Minibinder variants against Burkholderia ambifaria acylphosphatase

This site on Burkholderia ambifaria acylphosphatase poses a mixed chemical problem. An exposed strand edge offers backbone hydrogen bonds, while nonpolar side chains between that strand and a helix lie among charged residues. A binder has to cover this surface while compensating the polar groups it takes out of water.

The target sequence is: MSRNELDERIETYYVRVRGVVQGVGFRHATVREAHALKLRGWVANLEDGSVEAMIQGPGAQIDRMLAWLRHGPPAARVTEVTFEERLIERRFDRFQQQ

The 77-residue minibinder starts as: DLLEFLRRSGRTHQVFTQAQFAAMYRARKAGRPPPARAPPGLPPLDWAEDMEFFRPVREALRQLPGNPRFTYWLDPQ

A model of the two together, with the target as the first chain:
Amino acid sequence: MSRNELDERIETYYVRVRGVVQGVGFRHATVREAHALKLRGWVANLEDGSVEAMIQGPGAQIDRMLAWLRHGPPAARVTEVTFEERLIERRFDRFQQQ
Amino acid sequence: DLLEFLRRSGRTHQVFTQAQFAAMYRARKAGRPPPARAPPGLPPLDWAEDMEFFRPVREALRQLPGNPRFTYWLDPQ
């Protein structure tokens, strides 16, 4: 198996982002970033003020998304990021805001 | 070794401050073992360094049993 094929294995991560992350364009910016990285999944607000996301794609692109989520859009103030691999066989066909 | 550090925690949930991430990354670049605790005042990683750091953390977590959850905490100051 080539290195490119290994890098293209699809992984799925559940992510939670806390801080000043709602009402600052976070979900919209996350969708834009995911599209640029060709990741699939979704992003949503939670009632406790945090943002959650499911991100699915190659490991290299997951790493880039995690680094981006630490900072978010300019108006956001991220204070905590949690991530966890989800061992699922479901494949998302797009990345959408929920 | 980052894998050994994570394995010794014995937890399915790992919590690190941004200073701990920065300390581990900088020790790894210098060829030194990760520090037991983050030195105070260490600046946070920038976006590019964060990206280079998450890959080995993710890869190490995949080698642990129990599908561990990873939380990193950005210093509020």

Every binding effect and structure described here is predicted by computation, not measured. The binder lays its third helix against the target's helix and pairs its second strand with the exposed edge. Each round mutates the reference, meaning the best binder so far.

Round 1 combines F70Y and L74F. The binder's strand residue Phe70 pairs backbones with target Phe83 and rests against it. Leu74, in the following loop, pairs with target Thr79 and also touches Arg70 and Val78. Computed binding goes down, and the variant cannot be placed reliably. Either larger side chain might crowd the strand pairing.

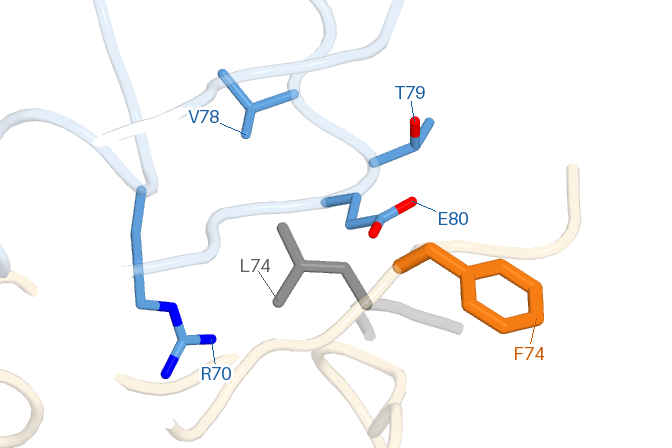
L74F is shown with the old side chain in gray, the new one in orange, and target Arg70, Val78, Thr79 and Glu80 in blue. Each close-up shows one of several predicted models, with close polar atoms joined by dashes; the text goes by what most predictions agree on, which may be fewer bonds.

Round 2 makes N67D in a binder loop, where Asn67 hydrogen-bonds to the backbone of target Glu85. The mutation is predicted to be severely damaging. No dependable complex emerges, plausibly because aspartate cannot donate that bond and brings negative charge toward target Glu84 and Glu85.

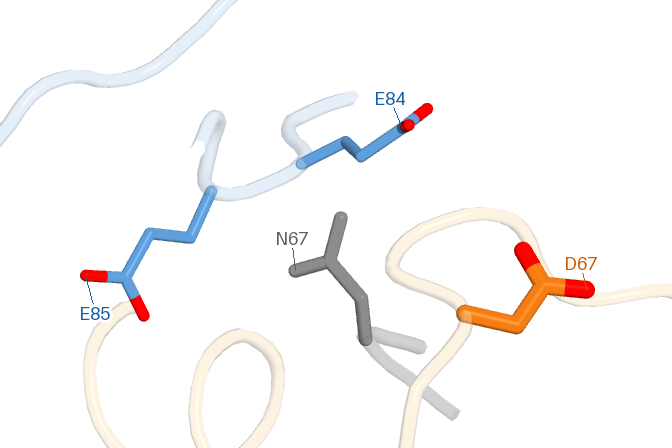
N67D is overlaid on the reference pose beside target Glu84 and Glu85.

Round 3 pairs W47D with W73R. The binder's helix residue Trp47 lies against target Ala67, Trp68 and His71, and its strand residue Trp73 against Glu80. Predicted binding is greatly improved, and both mutations enter the reference. Asp47 only grazes His71, Arg73 forms a salt bridge with Glu80, and binder Met51 gains contact with target Asp63. Charged side chains may suit these polar margins better than bulky rings, though neither mutation can be credited alone.

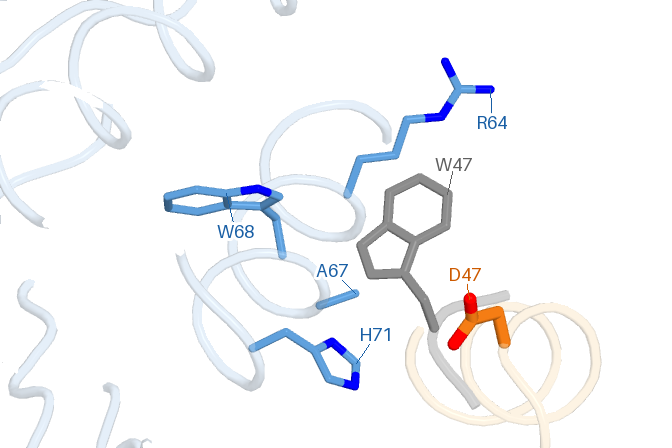
W47D is shown with target Arg64, Ala67, Trp68 and His71.

Round 4 tries F70L and Y72F on the binder's strand. Phe70 sits against target Phe83, while Tyr72 touches target Arg70 and pairs backbones with Val81. Predicted binding is essentially unchanged, so the reference stays. Those contacts survive, and Phe72 also reaches Phe83, suggesting some freedom in the side chains while the backbones stay paired.

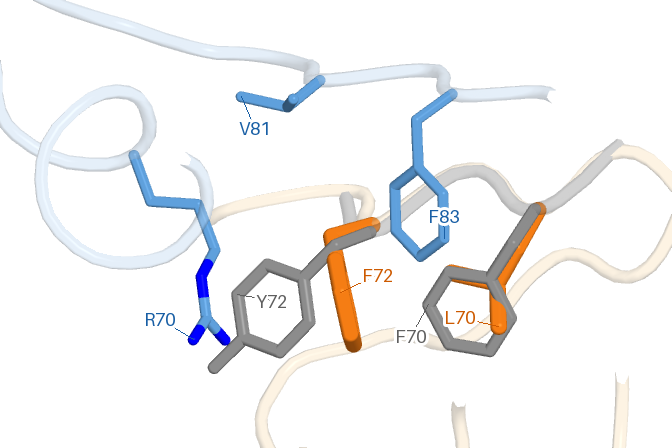
Y72F and F70L are shown with target Arg70, Val81 and Phe83.

Round 5 makes D50A in the binder's helix, where Asp50 has a salt bridge with target Arg70. The variant comes out far ahead in the prediction and becomes the reference. Ala50 only brushes target Ala67 and Arg70, but binder Asp47 now bridges to Arg70 and hydrogen-bonds to His71, and the backbone of binder Leu45 also bonds to Arg70. Removing the acid seems to free the arginine for better-placed partners.

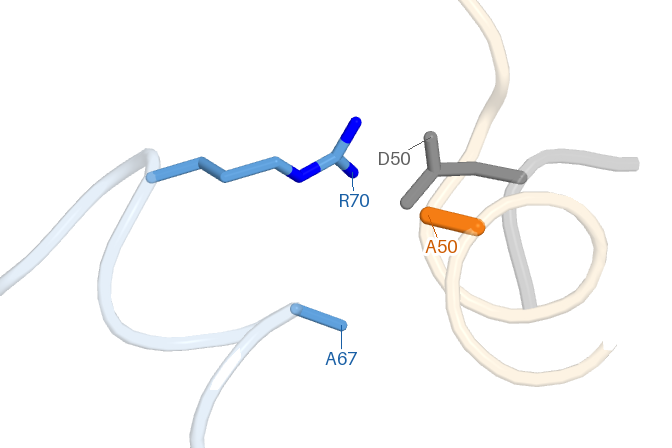
D50A is shown with target Ala67 and Arg70.

Round 6 brings together F54Y, R58Y and T71V. On the binder's helix, Phe54 nestles among target Asp63, Leu66, Ala67, Arg70 and Phe83. Binder Arg58 forms salt bridges with Glu11 and Asp63, hydrogen-bonds to Tyr13 and the Gly59 backbone, and touches Ile62 and Phe83. On the strand, Thr71 touches target Glu80 and hydrogen-bonds to Thr82. Computed binding drops sharply, with no trustworthy placement. Losing the arginine's polar network is one likely cause, but the effects are not separable.

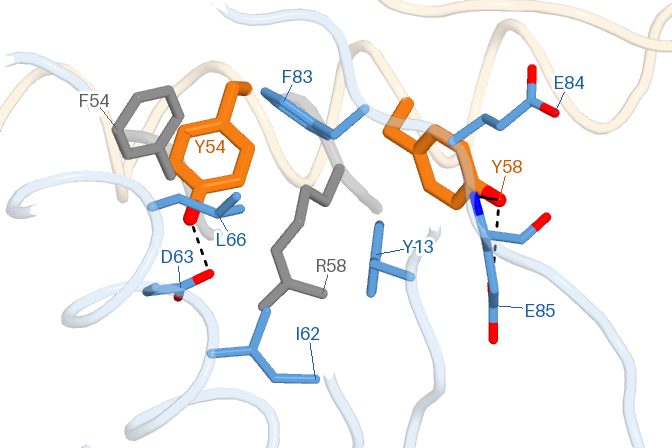
R58Y and F54Y are shown with target residues including Tyr13, Asp63, Leu66 and Phe83.

Round 7 combines A50E and F54Y, changing the binder alanine near target Arg70 and the ring beside Leu66 and Phe83. By the model, this variant is much less likely to bind. Glu50 makes a salt bridge with Arg70, but Tyr54 no longer touches that arginine, and binder Leu45 and Tyr72 lose their hydrogen bonds to it. The acid may divert Arg70, and the added hydroxyl may fit poorly.

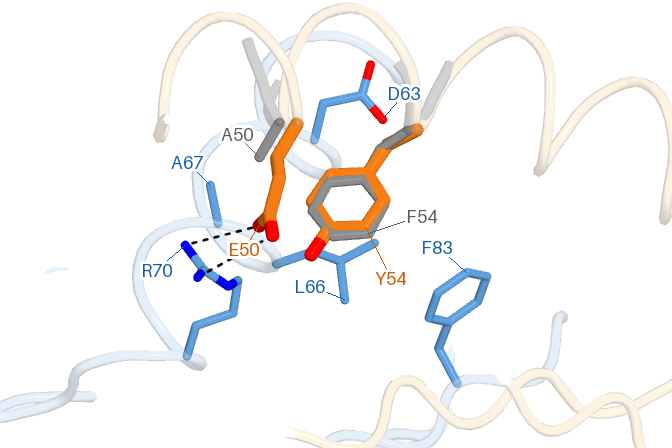
F54Y and A50E are shown with target Asp63, Leu66, Ala67, Arg70 and Phe83.

Round 8 tests F54W alone, where binder Phe54 spans the target's helix and Phe83. Predicted binding is greatly reduced. Trp54 keeps Leu66 and Phe83 but loses Asp63, Ala67 and Arg70, and the bond from binder Tyr72 to Arg70 disappears. The indole is probably too large to seat in this space.

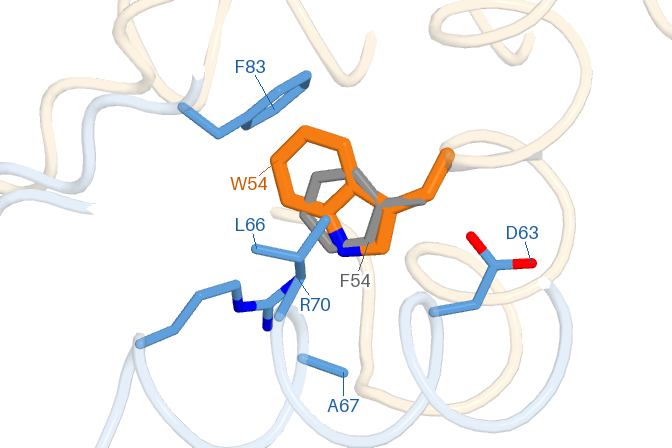
F54W is shown among target Asp63, Leu66, Ala67, Arg70 and Phe83.

Round 9 joins A50D to F54W, at binder positions that both border target Ala67 and Arg70. The pair comes out far behind in the prediction. Asp50 regains its salt bridge with Arg70, while binder Leu45, Asp47 and Tyr72 lose their bonds to it, and Trp54 touches only Arg70 and Phe83. This fits competition for the arginine, although tryptophan alone already carries a large predicted cost.

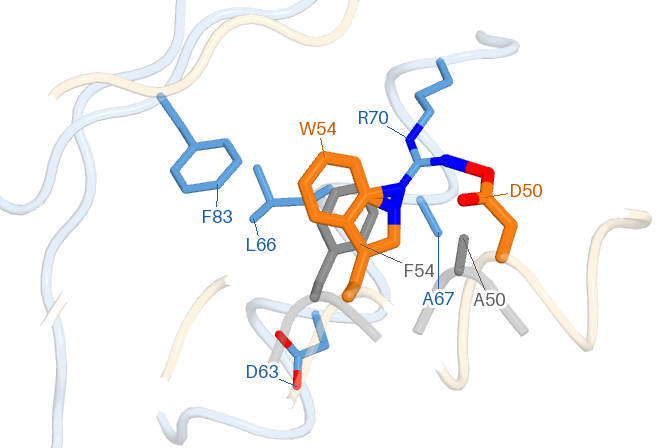
F54W and A50D are shown with target Asp63, Leu66, Ala67, Arg70 and Phe83.

Round 10 makes L45Q in a binder loop, where Leu45 bonds to target Arg70 through its backbone. Computed binding falls steeply. Gln45 has no lasting target contact, binder Tyr72 loses its bond to Arg70, and binder Arg58 loses its Tyr13 hydrogen bond and Phe83 contact, despite some new packing nearby. Glutamine has the same backbone, so the leucine side chain may hold the loop in position.

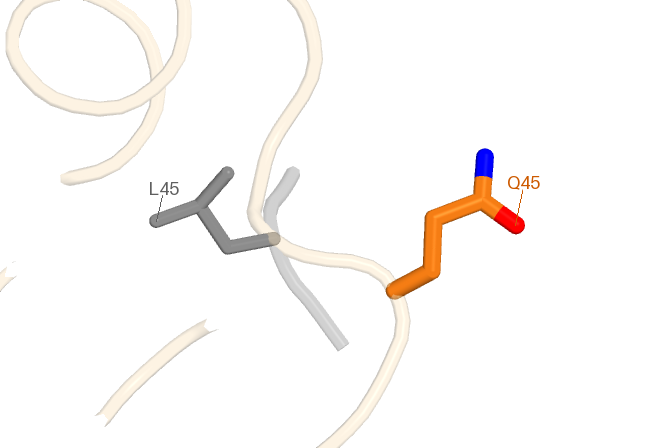
L45Q is shown with the reference binder overlaid on the new pose and no target residue near enough to draw.

Round 11 combines L61Y, R62K and F70Y. Binder Leu61, on the helix, and Phe70 both touch target Phe83, while binder Arg62 bridges Glu11 and Glu85. The set is predicted to be highly damaging. Tyr70 keeps the old contacts, but Tyr61 finds no stable partner, and Lys62, near the like charge of target Arg9, bridges only Glu11. Reduced cover of Phe83 and the lost Glu85 bridge may both contribute.

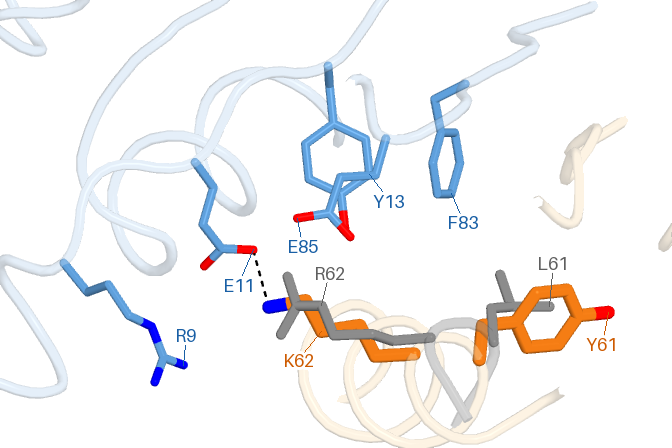
R62K and L61Y are shown with target Arg9, Glu11, Tyr13, Phe83 and Glu85.

Round 12 makes R55N in the binder's helix, where Arg55 has a salt bridge with target Glu11. The mutation is predicted to be tolerated, without a gain, and is not kept. Asn55 only skims target Asp63. The bridge may be dispensable because binder Arg58 and Arg62 also engage Glu11.

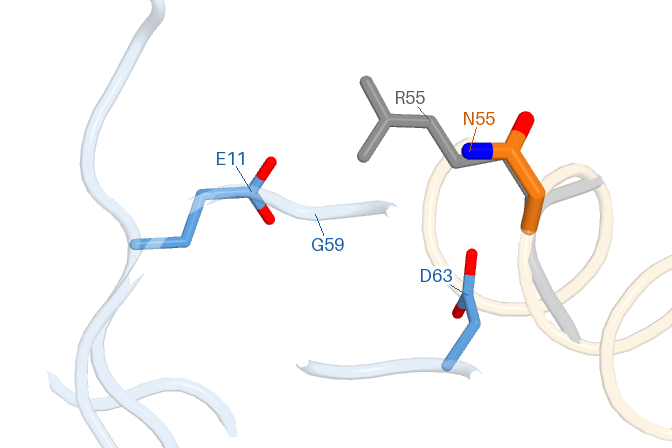
R55N is shown with target Glu11, Gly59 and Asp63.

Round 13 pairs M51E with Y72F. The binder's helix residue Met51 leans on target Arg64, and Tyr72 touches and hydrogen-bonds to target Arg70. Predicted binding is reduced. Glu51 adds a salt bridge with Arg64 and contact with Asp63, while Phe72 retains only its backbone pairing with Val81. Since Y72F is tolerated in round 4, burying an acid beside Asp63 is a plausible cause, though the reference differs between those rounds.

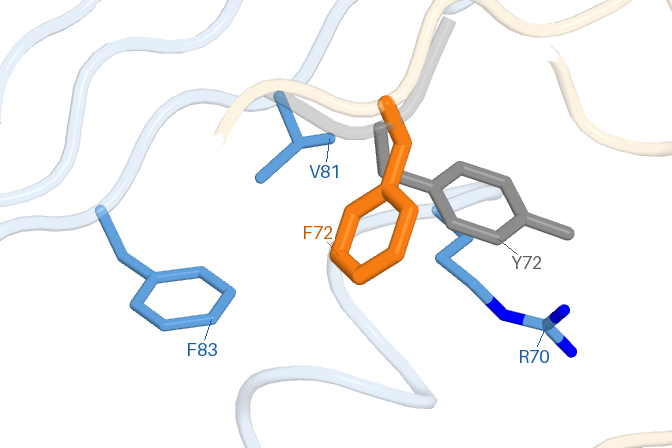
Y72F is shown with target Arg70, Val81 and Phe83.

Round 14 tries L45D and R58P. Binder Leu45 offers its backbone to target Arg70, and Arg58 links target Glu11, Tyr13, Gly59 and Asp63. The model finds this variant far less likely to bind and gives no reliable arrangement. Proline cannot replace the arginine's bonds and probably distorts the helix, while aspartate may unsettle the loop.

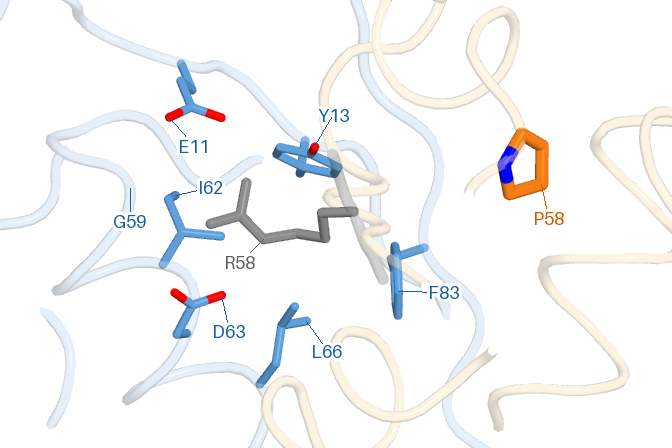
R58P is overlaid on the reference pose near target Glu11, Tyr13, Gly59 and Asp63.

Round 15 combines F54I and R58P, at binder residues a helical turn apart that both contact target Asp63 and Phe83. Computed binding goes far down, and the complex is too uncertain to read. The proline shared with round 14 is a likely cause, leaving the effect of isoleucine unknown.

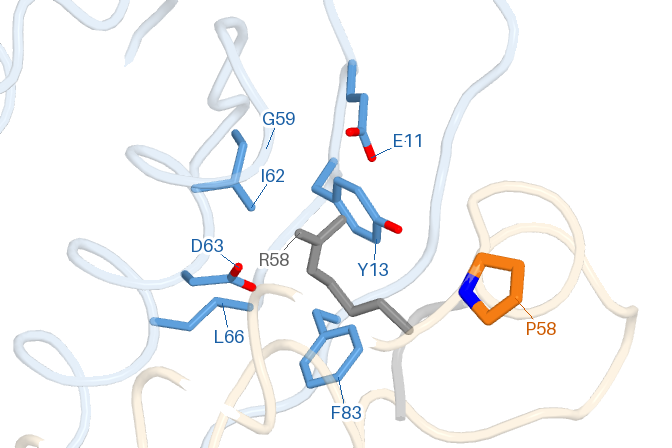
R58P is laid onto the reference pose among target residues including Glu11, Asp63, Leu66 and Phe83.

Round 16 brings together M51I, F54H and Y72V. Binder Met51 touches target Arg64, Phe54 lies between the target's helix and Phe83, and Tyr72 bonds to target Arg70 and Val81. The combination is predicted to be advantageous and becomes the reference. Ile51 spreads across target Asp63, Arg64 and Ala67. His54 touches Asp63, Leu66 and Ala67 and hydrogen-bonds to the Asp63 backbone, while Val72 keeps only the Val81 pairing. A closer fit along the target's helix may outweigh the lost ring contacts, but no mutation is isolated.

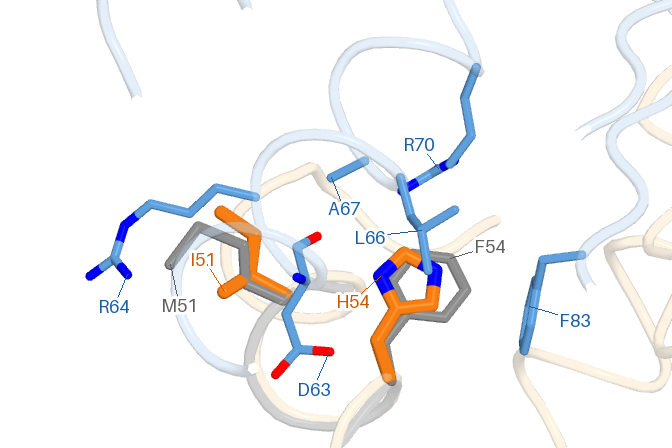
F54H and M51I are shown with target Asp63, Arg64, Leu66, Ala67, Arg70 and Phe83.

The best design overall carries W47D, D50A, M51I, F54H, Y72V and W73R. It comes out far ahead of the start in the prediction, with a confidently modelled interface.

Its sequence is: DLLEFLRRSGRTHQVFTQAQFAAMYRARKAGRPPPARAPPGLPPLDDAEAIEFHRPVREALRQLPGNPRFTVRLDPQ

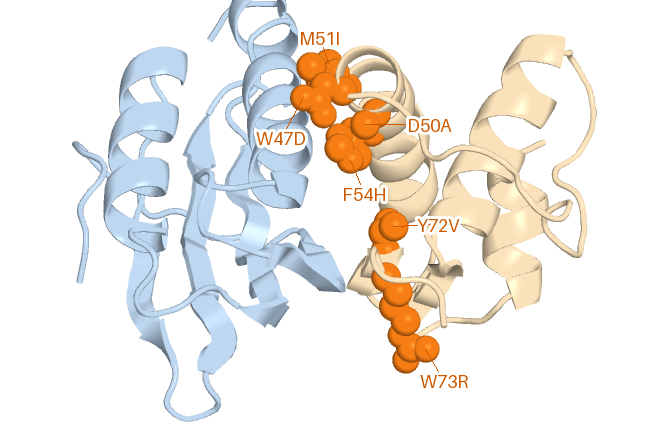
The whole final complex has the target in pale blue, the binder in pale orange, and side chains that differ from the start as orange spheres.

The predictions favor a binder that pairs its backbone at positions 70, 72 and 74 with target Phe83, Val81 and Thr79, with Asn67 bonding to the backbone of target Glu85. Position 72 need not be aromatic or hydrogen-bond to target Arg70. On the binder's helix, they favor Arg58 and Arg62 facing the acidic patch of Glu11, Asp63 and Glu85, Leu61 against Phe83, a nonpolar residue at 51, and a compact ring such as phenylalanine or histidine at 54. Around target Arg70, the preferred binder arrangement is Leu45, Asp47 and a small, neutral residue at 50. Asp47 is supported only together with Arg73, which faces target Glu80.

The clearest things to avoid, by the model, are aspartate at binder position 67 or 50, glutamine at 45 and tryptophan at 54. Replacing Arg58, or placing tyrosine at 54 or glutamate at 51, is also disfavored, though only tested in combinations. An added salt bridge is no assurance of better predicted binding, especially when it draws a target side chain away from other partners.